The target is a blue light sensor protein from Variovorax. The site considered here is a largely hydrophobic surface formed by helices, with strands and loops alongside and acidic side chains at its edges. The binder is a helical minibinder of 64 residues.

Target sequence: MLVRLIYTSRAPSPHPNDLSNILHTSRTMNPRFGITGALCFLDGAYMQYLEGEEPEVRALYAAIERDERHQSPRLLELTRIQVRFFPAWSMALLKWDERLETIFQGFATGQALDLYETPEQEAAVTFRALARTPNWRAA

Starting binder: SISRGEFLKLFTIALEAYRQGASDEEIKKALKKEPKLIEKLAKASGMTVEQVLDKMIKVVKEYD

In silico complex, binder last:
Amino acid sequence: MLVRLIYTSRAPSPHPNDLSNILHTSRTMNPRFGITGALCFLDGAYMQYLEGEEPEVRALYAAIERDERHQSPRLLELTRIQVRFFPAWSMALLKWDERLETIFQGFATGQALDLYETPEQEAAVTFRALARTPNWRAA
Amino acid sequence: SISRGEFLKLFTIALEAYRQGASDEEIKKALKKEPKLIEKLAKASGMTVEQVLDKMIKVVKEYD
């Protein structure tokens, strides 16, 4: 059964290479288990979108819960889906760039970004919106 | 307040409509399909709904 799983976590003392290591591990291991997805990192928080067969996605999340690079993982969604949103990506990297931040601050001055506090009902929408911006595809 | 994800949902609605050649009125119509998000953005920004719609169109044109 095809599912998607979305979670957030903290990276309380991010080593400069932690993001690269997480991406490398995901890009190496995800194809072996039929997992696709995307990762967003900003200001010490991760948010990750995983797609695949439910047993494999659940096993990966269980491993993430034991991973010291992901503190306080918070499951936002686990639901059945009909089709993959990231079918070509073992792990896409999604970016929130400075131009978007400047525009956002023009509307909502002084609101700090905290991906960890993303409401559960907004998680999938956030990933779909980020995937539609031009900048993530260039990375 | 409004989250960056909620904001980005509105922004991409407007950006995609603009890139497809929509008029300002057509972009506003598309944005108004998310009335709760528009109201959240207006409250967070201290603007009226119409001011938010006009500013969204302006920033989308400048971004593209």

Every structure and binding outcome described here is computed, not measured. Substituted residues always belong to the binder, and the partners they touch to the target. Each mutant is built from and compared with the working design, the best so far.

Problem: Glu6, in the binder's first helix, lies near the target's Glu122. What does Glu6Gln do?

Solution: Predicted affinity rises, and this becomes the working design. Gln6 rests against Glu122, while the binder's Ser1 and Arg4 gain contacts. The neutral amide probably relieves repulsion between like charges.

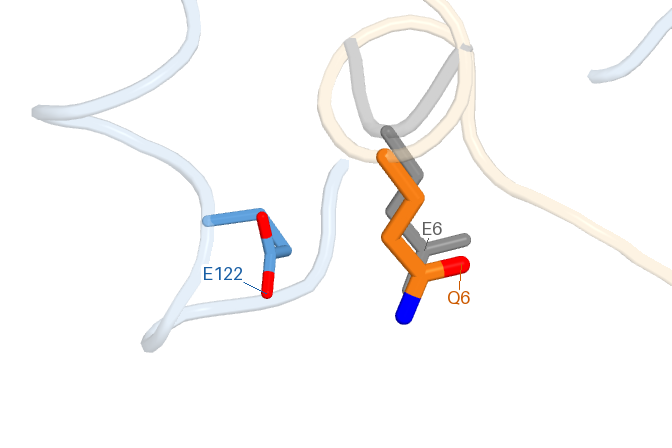
Glu6Gln beside Glu122, with the old side chain gray, the new one orange and target residues blue. In every panel, a dashed line is a polar contact in that particular model; only those that persist from model to model count as bonds in the text.

Problem: Leu8, in the same helix, nestles against Trp96, Leu100, Ala129 and Leu130. How does Leu8Met fare?

Solution: Predicted affinity falls. Methionine loses Leu130, and the binder's Ser1 leaves Leu113. An unbranched, flexible chain may fill this hydrophobic pocket less well.

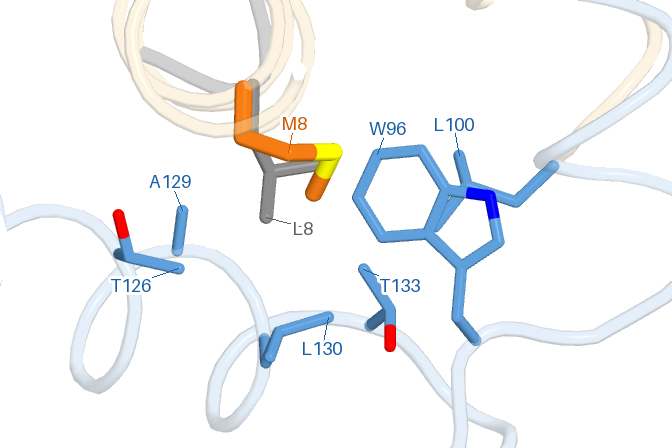
Leu8Met among Trp96, Leu100, Ala129 and Leu130.

Problem: Gly5 grazes Val125 and Thr126. Lys55, in the fourth helix, lies against Phe107 and hydrogen-bonds to the Gly106 backbone. What follows from Gly5Glu/Lys55Leu?

Solution: Predicted affinity falls sharply, and the binder has no reliable placement. Glu5 might restore repulsion near Glu122, and leucine's side chain cannot hydrogen-bond, but their effects cannot be separated.

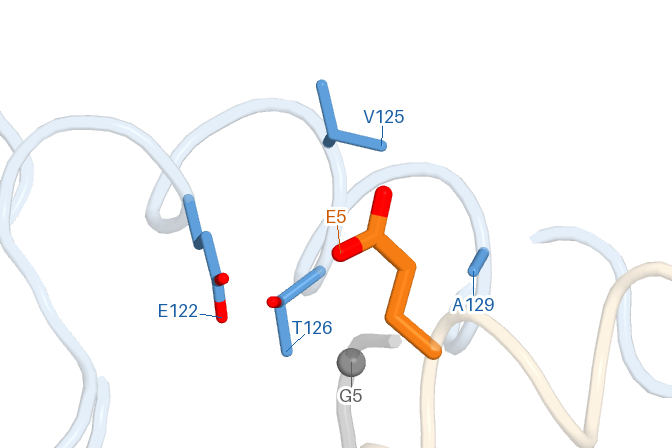
Gly5Glu near Glu122, Val125, Thr126 and Ala129.

Problem: What happens with Leu8Phe, which puts a ring in the pocket between Trp96 and Leu130?

Solution: Predicted affinity falls. Phe8 keeps Trp96 and Leu100 but loses Ala129 and Leu130, and contacts shift along the helix. The rigid ring probably fits the pocket poorly.

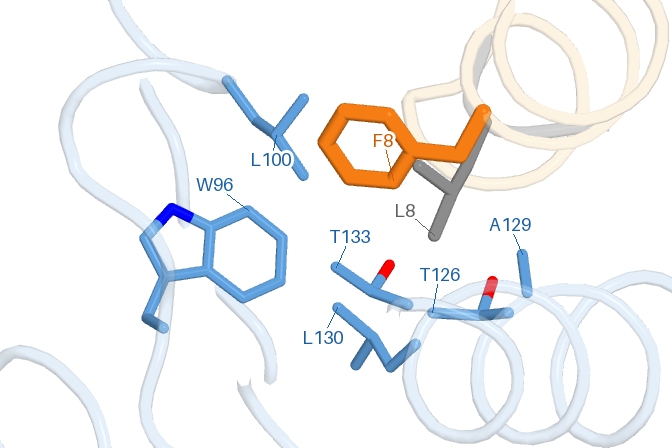
Leu8Phe among Trp96, Leu100, Ala129 and Leu130.

Problem: Leu15, further along the first helix, only brushes Pro134. What is the effect of Leu15Lys?

Solution: There is a fall in predicted affinity. Lys15 finds no lasting partner, and the binder's Ser1 loses Leu113. Even a marginal hydrophobic contact may be useful.

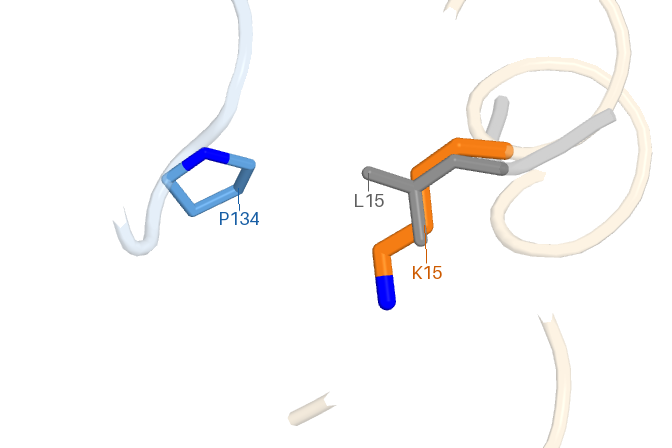
Leu15Lys beside Pro134.

Problem: Arg4 touches Leu42, Trp96 and Phe104, forms a salt bridge with Glu101 and hydrogen-bonds to the Leu113 backbone. Phe7 lies against Ile103, Phe104 and Phe107. What does Arg4Lys/Phe7Val do?

Solution: Predicted affinity falls steeply, and the binding position becomes uncertain. Lysine lacks arginine's flat, hydrogen-bonding tip, and valine has less reach than phenylalanine. Either could matter.

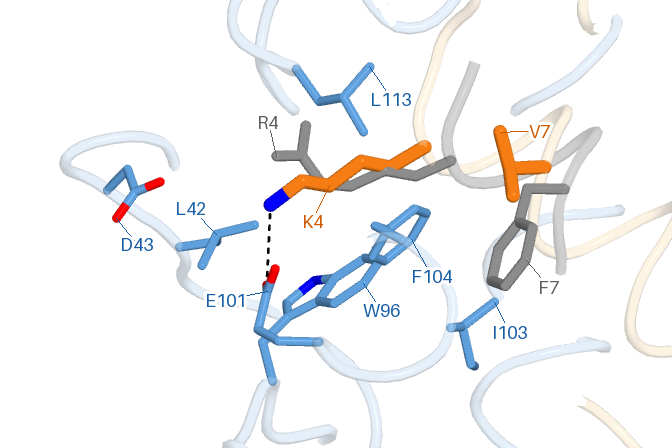
Arg4Lys/Phe7Val with Leu42, Trp96, Glu101, Ile103 and Phe104.

Problem: Leu8 occupies the Trp96 pocket, and Met56, in the fourth helix, touches Phe107. How does Leu8Gln/Met56Phe compare?

Solution: The fall in predicted affinity is large, with no dependable bound arrangement. Burying a polar amide is probably costly, though crowding by Phe56 could contribute.

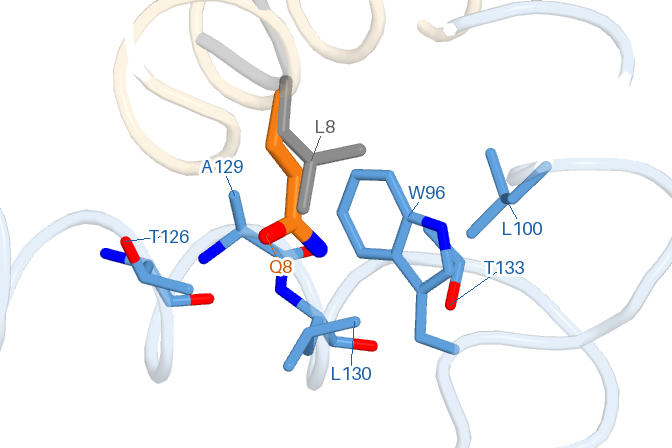
Leu8Gln, laid onto the earlier design's pose, among Trp96, Leu100 and Leu130.

Problem: Phe7 meets Ile103, Phe104 and Phe107, while the binder's loop residue Met47 skims Gly106. What comes of Phe7Val/Met47Ile?

Solution: Predicted affinity falls, and the binder cannot be placed with confidence. Both mutants containing Val7 lose ground, suggesting that the ring matters, though neither isolates it.

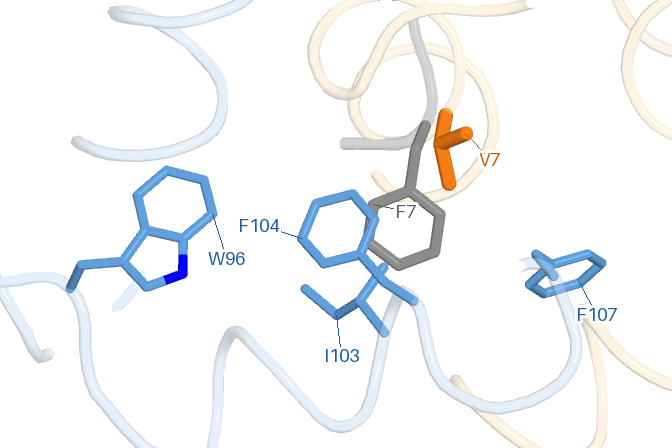
Phe7Val near Trp96, Ile103, Phe104 and Phe107.

Problem: Leu8 sits against Trp96 and its neighbours, and Glu16, in the same helix, forms a salt bridge with Arg132. What does Leu8Pro/Glu16Lys do?

Solution: Predicted affinity falls a long way, leaving the complex ill-defined. Proline may distort the helix, and lysine could repel Arg132.

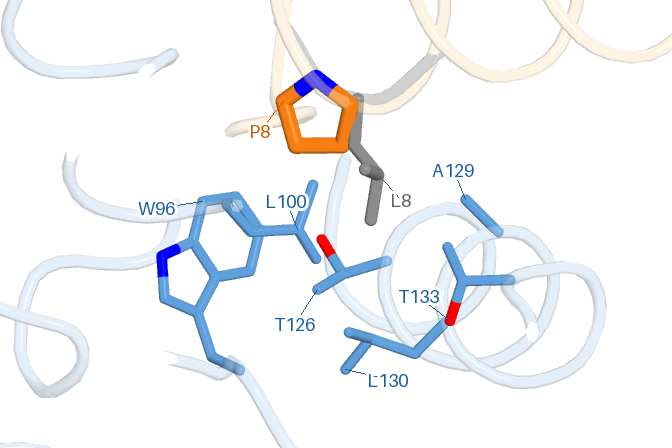
Leu8Pro, laid onto the earlier design's pose, among Trp96, Leu100 and Leu130.

Problem: Ile2, in the binder's opening loop, lightly touches Phe104, Ala108 and Leu113, and its Met47 grazes Gly106. How does Ile2Tyr/Met47Tyr fare?

Solution: Predicted affinity falls. Tyr2 meets Phe104 and makes a backbone hydrogen bond with Leu113, while Tyr47 touches Phe107 and bonds to the Gly106 backbone. However, the binder's Leu8 loses Leu100, so gains at the rim may come at the centre's expense.

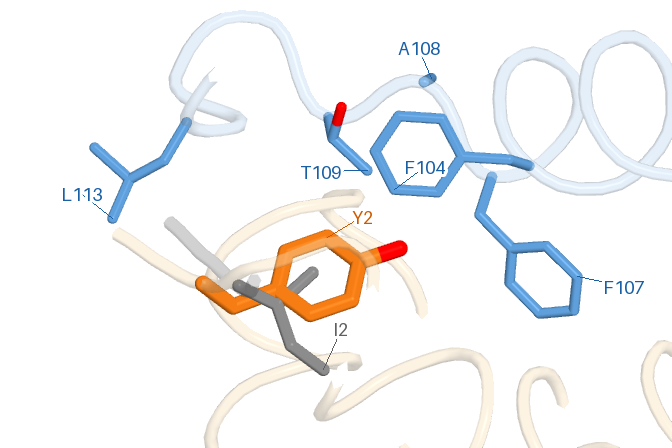
Ile2Tyr near Phe104, Ala108 and Leu113.

Problem: Leu8 is surrounded by Trp96, Leu100, Ala129 and Leu130. What follows from Leu8His?

Solution: Predicted affinity falls, and no trustworthy placement emerges. A polar ring probably suits this pocket poorly in both shape and chemistry.

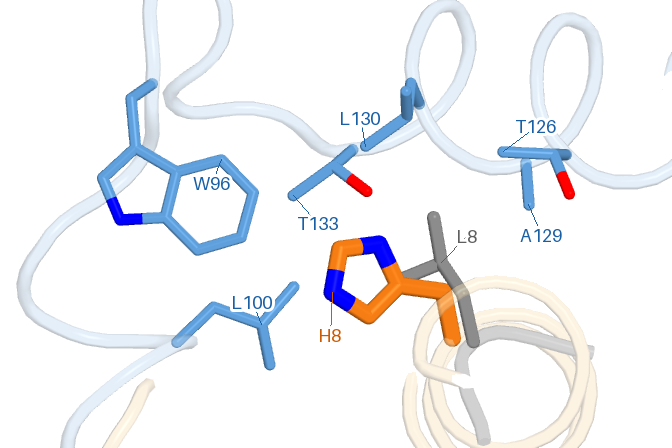
Leu8His among Trp96, Leu100, Ala129 and Leu130.

Problem: Ala44, in the third helix, makes a backbone hydrogen bond with Thr109, while Leu8 fills the Trp96 pocket. What about Leu8Met/Ala44His?

Solution: Predicted affinity falls sharply, and the binder's position is unresolved. Leu8Met alone costs less, so histidine seems to add a penalty, perhaps by crowding the target's loop.

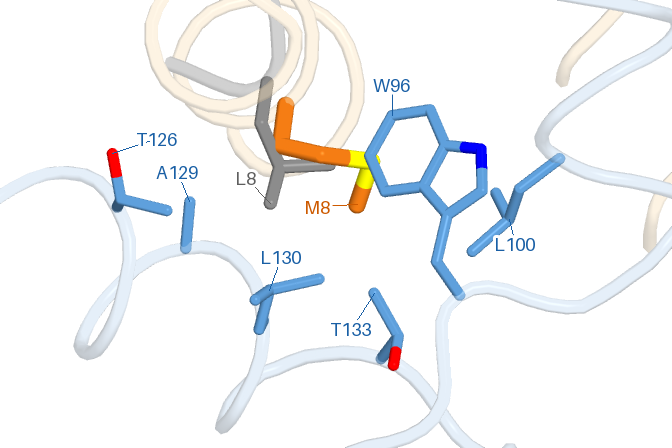
Leu8Met with Trp96, Leu100, Ala129 and Leu130.

Problem: With Leu8 against Trp96 and Glu16 paired with Arg132, what does Leu8Pro/Glu16Phe do?

Solution: A large fall in predicted affinity comes with an uncertain binding mode. Proline is a plausible cause, but both mutants containing it also give up the salt bridge.

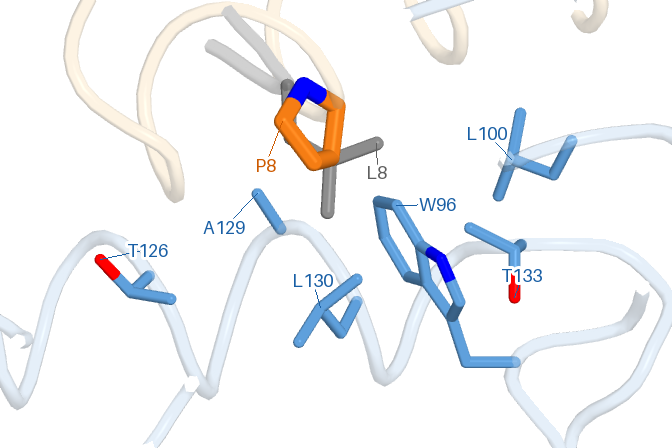
Leu8Pro near Trp96, Leu100, Ala129 and Leu130.

Problem: In the fourth helix, Val52 hardly reaches Phe107, while Lys55 touches it and bonds to the Gly106 backbone. How does Val52Met/Lys55Gln compare?

Solution: Predicted affinity rises, and both substitutions enter the working design. Both new side chains lie against Phe107, and the binder's Thr12 gains Arg132. Fuller cover of the ring may outweigh the lost hydrogen bond, though neither change is tested alone.

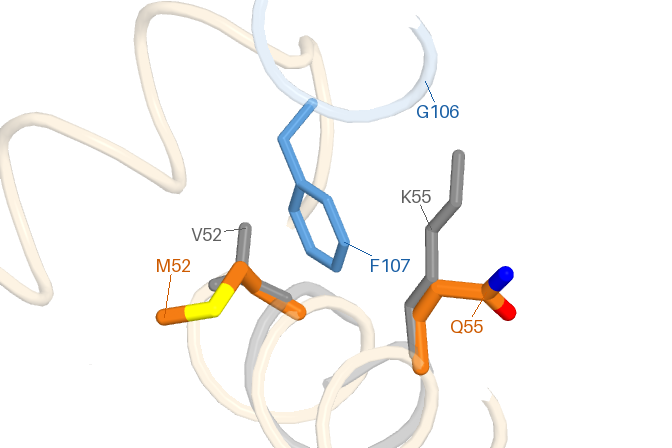
Val52Met/Lys55Gln beside Gly106 and Phe107.

Problem: In the first helix, Gly5 and Lys9 both graze Val125, and Gly5 also brushes Thr126. What is the effect of Gly5Ile/Lys9Val?

Solution: Predicted affinity rises sharply, and the pair is carried forward. Ile5 settles against Leu115 and Thr126, and Val9 against Ala129 and Leu130. The binder's Arg4 gains a salt bridge with Asp43 and its Leu8 reaches Leu94, although Ile2 loses packing and Arg4 its bond to Leu113. Together, the branched side chains probably bury hydrophobic surface previously left open.

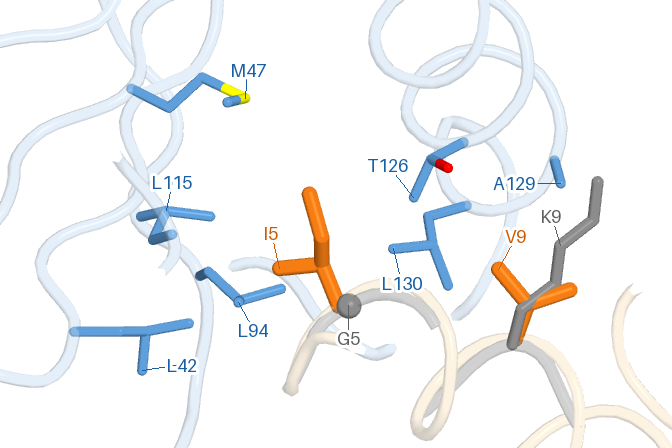
Gly5Ile/Lys9Val, with the old binder laid onto the new pose, near Leu115, Thr126, Ala129 and Leu130.

Problem: Phe7 still contacts Ile103, Phe104 and Phe107, and Glu16 now rests on Pro134. What does Phe7His/Glu16Leu do?

Solution: Predicted affinity falls steeply, with no convincing docked position. Histidine is probably too polar for this cluster, but Leu16 may share responsibility.

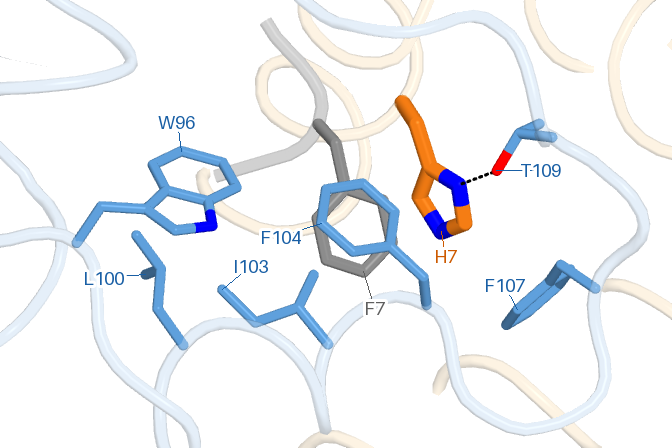
Phe7His near Ile103, Phe104 and Phe107.

Problem: Arg4 now bridges Asp43 and Glu101 while touching Leu42, Trp96 and Phe104. Leu41, in the third helix, touches Phe107. How does Arg4Lys/Leu41Phe fare?

Solution: Predicted affinity falls sharply. Lys4 keeps its salt bridges and trades Leu42 for Ala112, and Phe41 still meets Phe107. The binder's Leu8 loses Leu130 and Asn135, and its Thr12 loses a hydrogen bond to Asn135. The first helix may have shifted, but these contacts do not fully explain so large a fall.

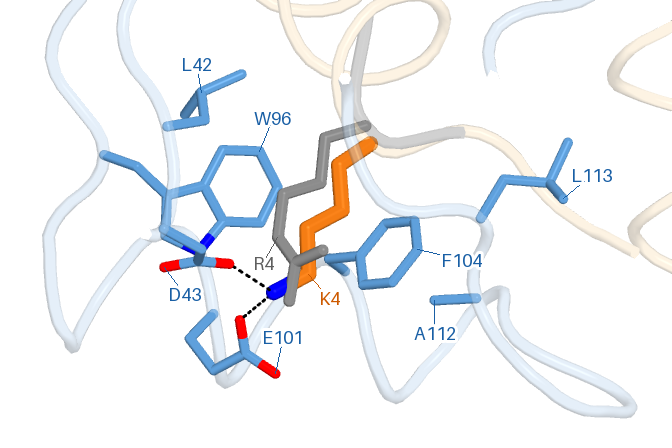
Arg4Lys with Leu42, Asp43, Trp96, Glu101 and Phe104.

The best design overall combines Gly5Ile/Glu6Gln/Lys9Val/Val52Met/Lys55Gln. Its predicted affinity is far above the starting binder's, and its interface is modelled with confidence.

Final binder: SISRIQFLVLFTIALEAYRQGASDEEIKKALKKEPKLIEKLAKASGMTVEQMLDQMIKVVKEYD

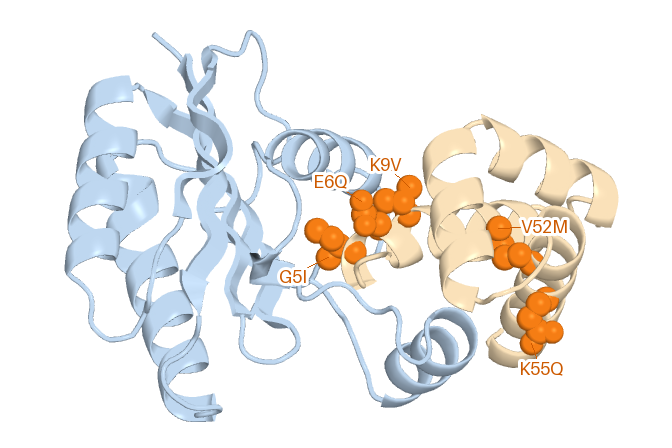
The final complex, with the target pale blue, the binder pale orange and the changed side chains as orange spheres.

The predictions favor a first helix with a continuous hydrophobic face. Leucine is preferred at binder position 8, against the target's Leu94, Trp96 and Leu130. Branched hydrophobic side chains at 5 and 9 extend that face over Leu115, Thr126 and Ala129, while phenylalanines at 7 and 11 cover the helix bearing Ile103. The binder's Leu41, Met52, Gln55, Met56 and Val59 enclose the target's Phe107.

At the edges, the predictions favor arginine at binder position 4, paired with the target's Asp43 and Glu101, and neutral glutamine at 6, hydrogen-bonded to Glu122. They disfavor an acid facing Glu122, methionine or a ring at 8, and lysine at 15. On weaker evidence from paired substitutions, they also argue against lysine at 4, a smaller or polar residue at 7, glutamine or proline at 8, and histidine at 44.